User: The target is a 2-iminobutanoate/2-iminopropanoate deaminase-like protein from Astigmata: MSIIFLRNFIQKSSNFYPFRRNFQILINEKMSPRRILSTPLAPMPIGPYSQAVQVGNQIYLSGQLGMNVRTGELLTESIQAEARQAFNNMKAVVESGGARMSDIVKLTIFIRDFNDFPAINDVMKEFFQSPFPARSTIGVQSLPKNARIELECIAVIE

The starting nanobody is: QLQLVESGGGLVQPGGSLRLSCEASGFISRILYTGWYRQAPGKQRELVAFINDFGSTYYADSVKGRFTISRDNAKNTVYLQMNSLRPEDTAIYYCAAAEEIGGYNEQYWGKGTPVTVSS

Predicted structure:
Amino acid sequence: MSIIFLRNFIQKSSNFYPFRRNFQILINEKMSPRRILSTPLAPMPIGPYSQAVQVGNQIYLSGQLGMNVRTGELLTESIQAEARQAFNNMKAVVESGGARMSDIVKLTIFIRDFNDFPAINDVMKEFFQSPFPARSTIGVQSLPKNARIELECIAVIE
Amino acid sequence: QLQLVESGGGLVQPGGSLRLSCEASGFISRILYTGWYRQAPGKQRELVAFINDFGSTYYADSVKGRFTISRDNAKNTVYLQMNSLRPEDTAIYYCAAAEEIGGYNEQYWGKGTPVTVSS
Repeated sequence: MSIIFLRNFIQKSSNFYPFRRNFQILINEKMSPRRILSTPLAPMPIGPYSQAVQVGNQIYLSGQLGMNVRTGELLTESIQAEARQAFNNMKAVVESGGARMSDIVKLTIFIRDFNDFPAINDVMKEFFQSPFPARSTIGVQSLPKNARIELECIAVIE
Repeated sequence: QLQLVESGGGLVQPGGSLRLSCEASGFISRILYTGWYRQAPGKQRELVAFINDFGSTYYADSVKGRFTISRDNAKNTVYLQMNSLRPEDTAIYYCAAAEEIGGYNEQYWGKGTPVTVSS
């Protein structure tokens, strides 16, 4: 049914002027502006970035470090503690957009030492169940605050 | 610049109620969330509750079922209704808000309002 036909039908039913205006809004809202996500349950940005940006049903997260939310200090007592905190920070941001961890479709893990890979996998299983997200794990020379792990992800709400 | 002013604190007996208000003023762009934090003597500041720009709310486990956060957009004010107060709720309560300005997120703090729960 063409937009012109629907528009003319509404015009002839003049009692529904608000309906005509609302219909036009509905047709145009496919290109909704992006939404900036921010939650105090994850570390605040320390530079020109957002914790996440949501566009439609897609949520794009900035990298998360294993930082304590209240102090901003990295948990360095073990790779497991640091990784678990990074996953918890990522979880808080994902949830601020109304998504769940199971809505993550792509996870990227940056690490400094591949010897940590088995421990990081074990920690990841605390937050995910099959089917697992698509994943890349990348060795890097350094991360902010001398972190051992950084996480970023993309979530899609169905 | 966004300014936050808390009010409604005071002395109350255990089991009593208080309503805190956080009024935002000045130049206001887009507030992403407004939250209540508290700091008891000798302790670290902790998040109590927040409400985001979608209307979604969060409560710390220690206050769930007793505290309610709400927002009046016409008055640029966020409220914290505190019921069934306990001596452990004694603290300075701070309002904080995150604002998006020109692509940057900035967090602003009020000066705090003291709450004392005792006989």

How does it sit?

Model: It lies mainly along a target strand and the following loop. Numbering each chain sequentially, binder L32 and Y33 in CDR1 together cover target I36, S38, T39, P40 and M44. Framework L47 and CDR2's F50 and Y58 gather around target L41, while binder F54 meets target R35 and L37. In CDR3, Y104 rests on target P48 and N105 on target P45. All structures and binding changes here are computed predictions, not observations.

User: What does the first round, Y33→R, F50→W and Q107→V, do to the binder?

Model: It is predicted to weaken binding greatly. Binder Y33 and F50 originally share target P40, with Q107 grazing target M44. The variant cannot be placed reliably, so contacts cannot identify the culprit.

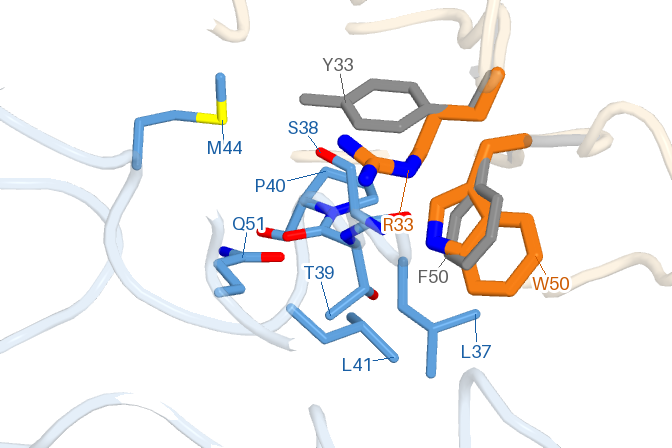
Y33→R and F50→W, overlaid on the earlier pose near target S38, P40 and L41, with old side chains gray, new ones orange and target residues blue. Only one of the repeated predictions is pictured each time, with dashes for its possible hydrogen bonds; the text counts only contacts that most of the models share.

User: And F54→W, Y104→D and N105→W?

Model: Computed binding goes down, so the start stays. The new pose is uncertain, though a charged aspartate may poorly replace a ring lying against target P48.

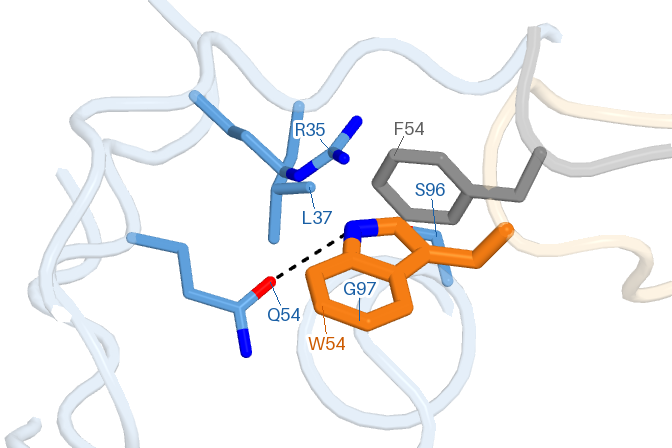
F54→W beside target R35 and L37.

User: What about Y33→Q with N105→Q?

Model: Computed binding goes up, making this the best design so far. Binder Q33 keeps target S38 and P40 but gives up T39 and M44. Binder F50 picks up target T39, and Q105 still meets target P45. These contacts do not clearly explain the gain.

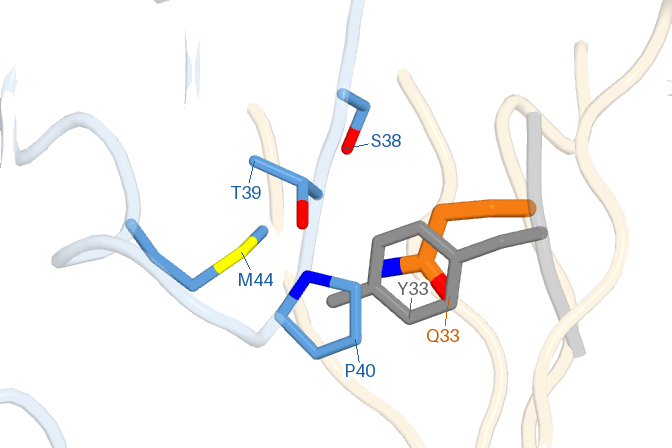
Y33→Q beside target S38, T39, P40 and M44.

User: From there, F50→W and Q107→R?

Model: Predicted binding is about unchanged, and neither is kept. Binder W50 hydrogen-bonds to target T39 and reaches S96 but leaves L41, while binder R107 leans more on target M44. Gains and losses may cancel.

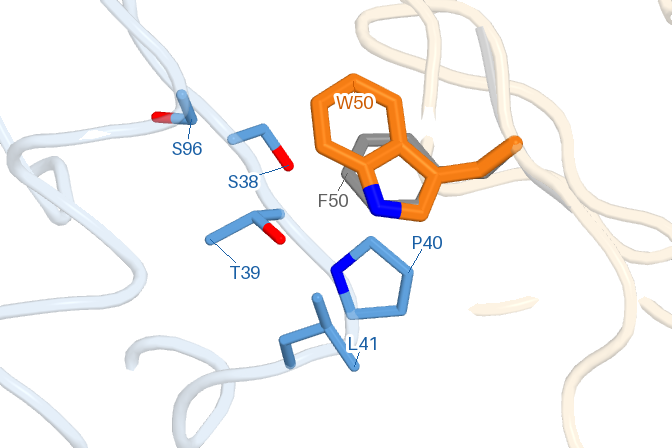
F50→W near target T39, L41 and S96, with the old binder overlaid on the new pose.

User: How about F54→Y and Y58→L?

Model: The pair is predicted to weaken binding and is dropped. Binder Y54 hydrogen-bonds to the backbone of target I36 but loses L37, and binder F50 loses target T39. The smaller L58 still touches target L41. The new bond perhaps fails to repay the lost packing.

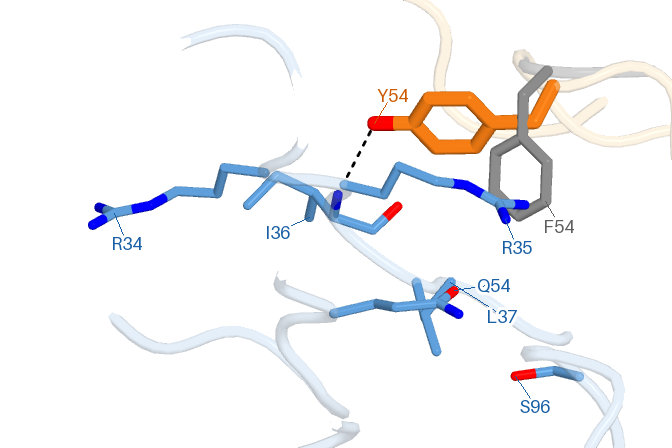
F54→Y beside target R35, I36 and L37.

User: And Y58→M with Y104→W?

Model: Computed binding goes down sharply, so both tyrosines stay. They cover target L41, G47 and P48, but without a dependable pose for the variant, the cause is unclear.

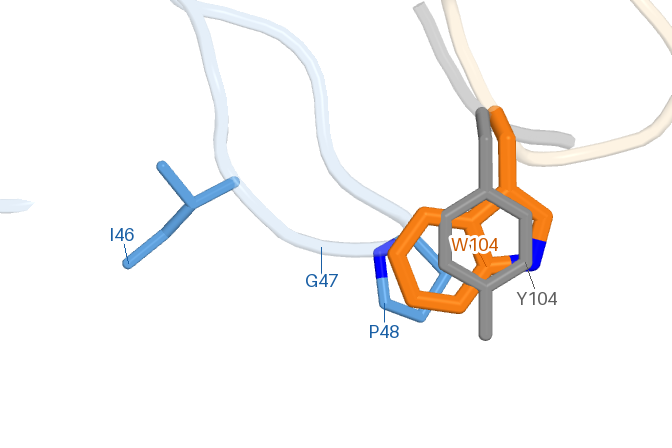
Y104→W, overlaid on the earlier pose near target G47 and P48.

User: What happens with Q33→W, F54→G and Q105→S?

Model: This round is predicted to strengthen binding, and all three carry forward. Binder W33 keeps target P40, reaches M44 and hydrogen-bonds to S38, as suits a broad ring bearing an NH. Binder G54 gives up target R35 and L37, and S105 leaves target P45.

The pose shifts: binder D53 forms a salt bridge with target R35, and E100 meets target I36. However, binder R30 nears the like-charged R35, and binder L47, F50 and Y104 lose some packing. Removing the ring at 54 may let D53 approach, but no substitution is isolated.

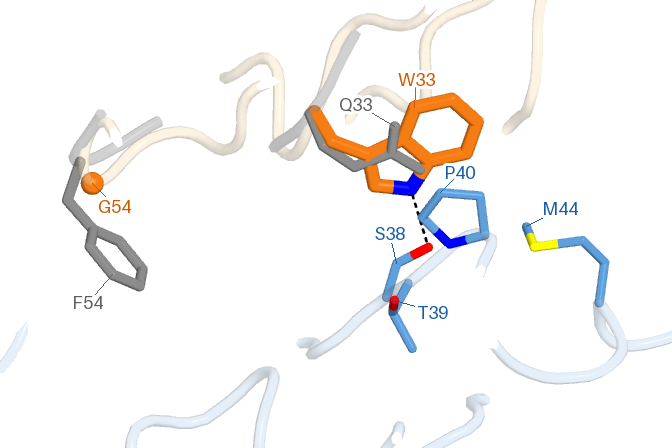
Q33→W and F54→G, with target S38, P40 and M44 drawn and the old binder overlaid on the new pose.

User: Next, S105→Q and Q107→L?

Model: Computed binding holds roughly steady, so neither is adopted. In a shifted pose, binder Q105 hydrogen-bonds to target S38, which serine only brushes. Binder L107 loses target M44, possibly offsetting that bond.

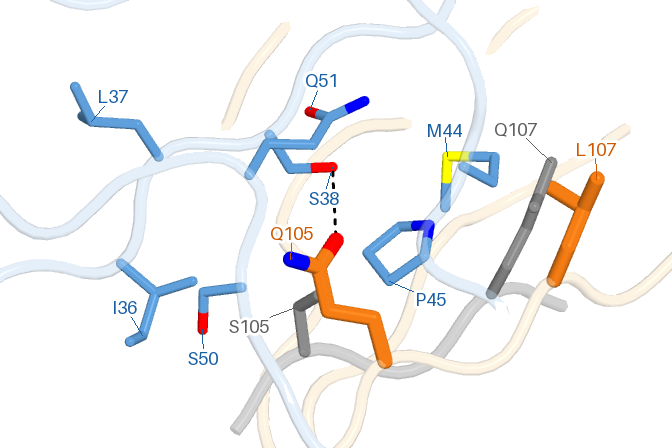
S105→Q and Q107→L near target S38, M44 and P45.

User: What of L32→H and F50→V?

Model: Predicted binding weakens, and the pair is set aside. Binder H32 adds target I36 and S105 bonds to target S38, but W33 loses target M44. Binder V50 still touches target P40 and L41, though it may cover them less fully than phenylalanine.

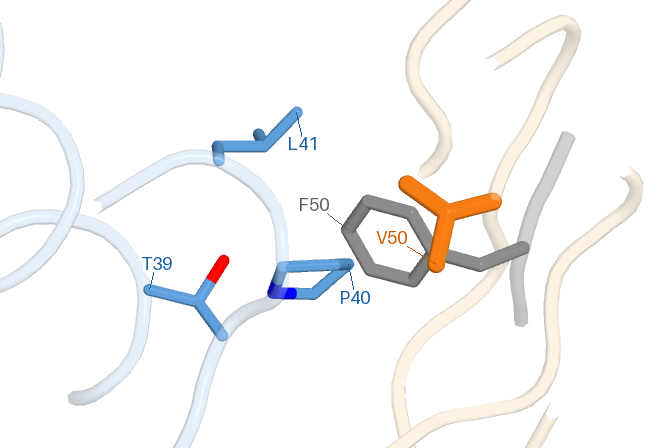
F50→V beside target T39, P40 and L41.

User: And D53→E with S105→G?

Model: There is little predicted change, and the best design so far stands. The longer binder E53 loses the salt bridge to target R35, and G105 makes no lasting contact. Binder Y104 gains packing against target G47 and P48, which may compensate.

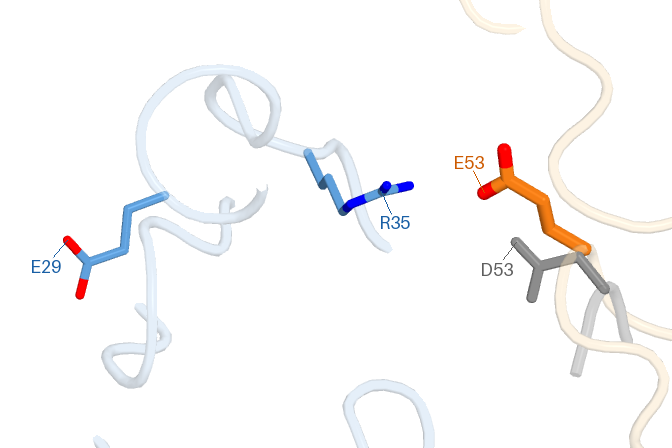
D53→E with target E29 and R35.

User: What about S105→Q and Q107→M?

Model: Computed binding goes up, and both are kept. Binder Q105 bonds to target S38 and lies against P45, while binder M107 only grazes target M44. As the pose shifts, binder W33 trades target M44 for T39, binder L47 and Y104 regain target L41 and G47, and binder E100 leaves target I36. Binder R30 also moves away from target R35.

Only position 107 differs from the earlier leucine variant, so methionine is favored over leucine here, perhaps through the pose it permits.

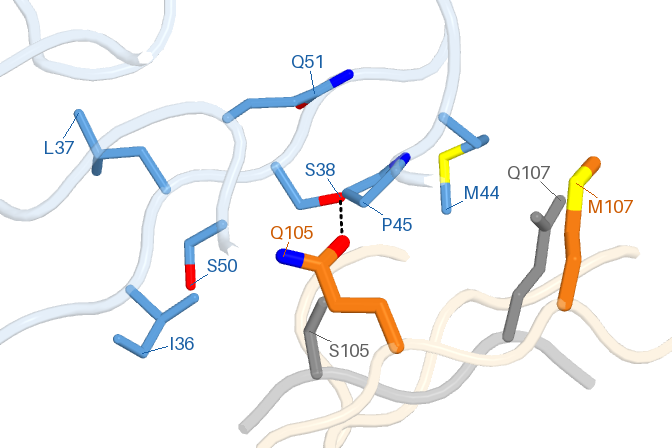
S105→Q and Q107→M near target S38, M44 and P45.

User: Then R30→S, Y58→R and Y104→G?

Model: They are predicted to weaken binding greatly and are discarded. Binder S30 loses only faint contacts, but R58 scarcely reaches target L41, and G104 abandons target G47 and P48. Lost aromatic packing probably outweighs the gains, which include a backbone hydrogen bond from binder G103 to target S50.

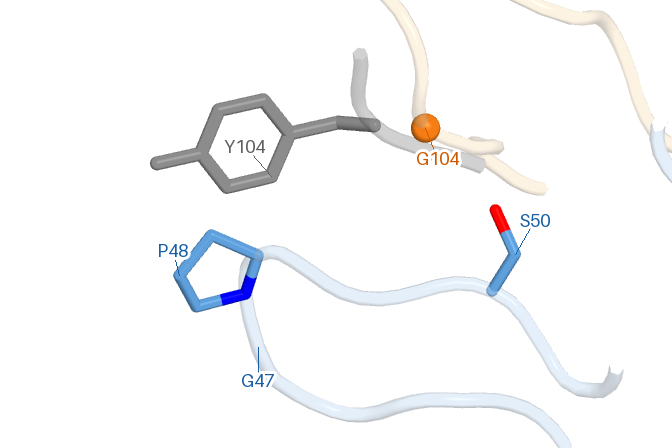
Y104→G beside target G47, P48 and S50.

User: How do W33→L and F50→Y fare?

Model: Computed binding falls steeply, and neither stays. No trustworthy pose emerges. Leucine's side chain cannot reproduce tryptophan's bond to target S38, though the added hydroxyl near target P40 and L41 could also matter.

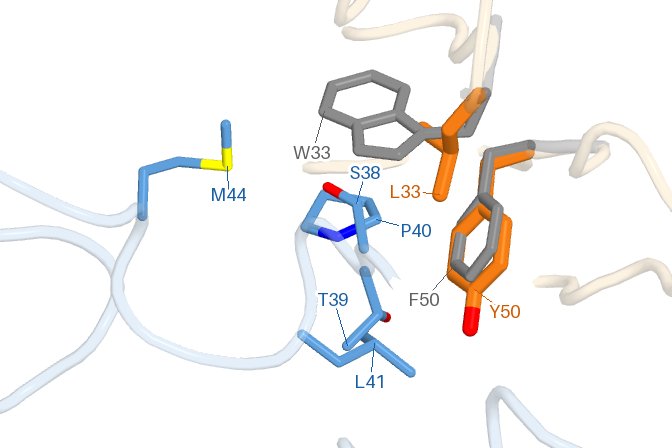
W33→L and F50→Y, overlaid on the earlier pose near target S38, P40 and L41.

User: And D53→N with Y104→W?

Model: Binding is predicted to weaken, so both are dropped. Neutral binder N53 loses the salt bridge to target R35, while W104 retains target G47 and P48. Binder W33 swaps target T39 for M44. Either lost charge or added bulk could be responsible.

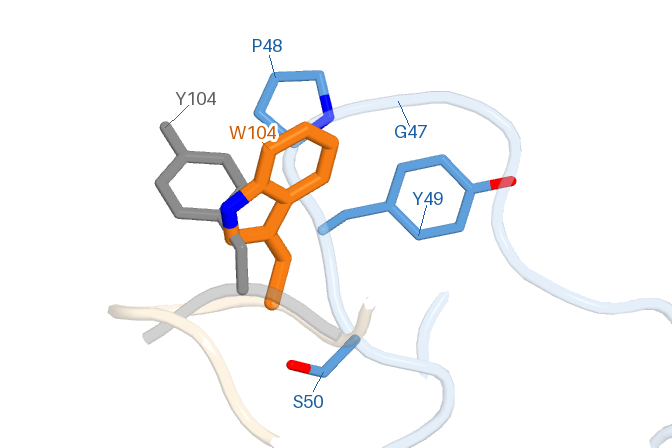
Y104→W near target G47 and P48, with the old binder overlaid on the new pose.

User: What about W33→Y, A98→T and Q105→N?

Model: Computed binding goes far down, and none is kept. Binder W33 and Q105 both bond to target S38, which binder A98 just brushes. The substitutions may disturb that arrangement, but the pose is too uncertain to tell.

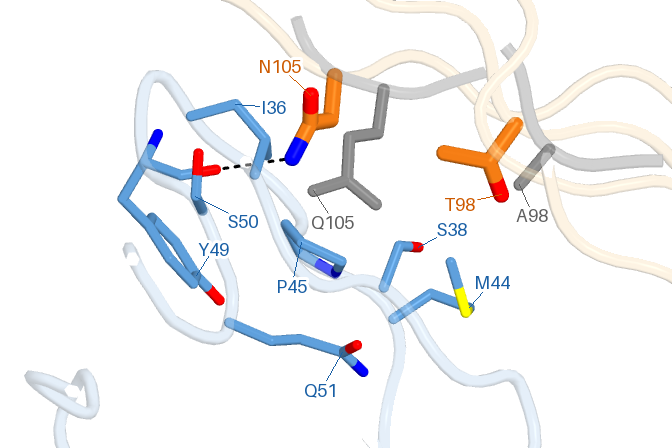
Q105→N and A98→T near target S38, M44 and P45.

User: Which design is best overall?

Model: The one carrying Y33→W, F54→G, N105→Q and Q107→M: QLQLVESGGGLVQPGGSLRLSCEASGFISRILWTGWYRQAPGKQRELVAFINDGGSTYYADSVKGRFTISRDNAKNTVYLQMNSLRPEDTAIYYCAAAEEIGGYQEMYWGKGTPVTVSS

It is predicted to bind far more strongly than the start. Its confidently modelled interface also includes a hydrogen bond from framework Q44 to target R70.

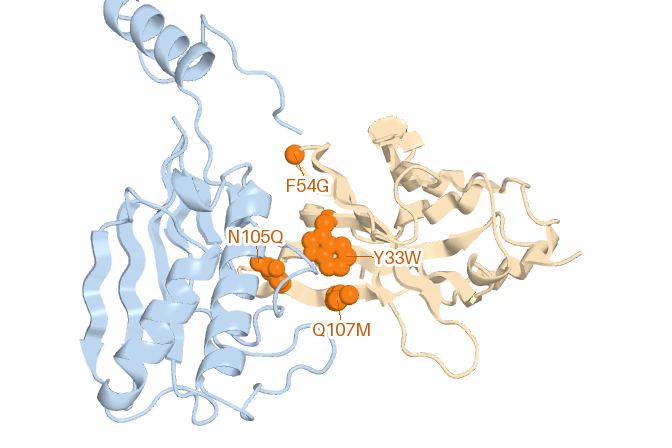
The final complex, with the target pale blue, the binder pale orange and side chains differing from the start as orange spheres.

User: So what does this target want from a binder?

Model: The predictions favor hydrogen bonds to target S38 from binder W33 and Q105, amid nonpolar packing: binder L47, F50 and Y58 around target P40 and L41, and binder Y104 on target G47 and P48. They also favor acidic binder D53 facing target R35, with a tiny G54 alongside, and methionine over leucine at binder 107.

They disfavor variants that remove the aromatic rings at binder 50, 58 or 104, enlarge Y104 to tryptophan, or replace W33. Because those substitutions come in groups, each individual preference remains an inference.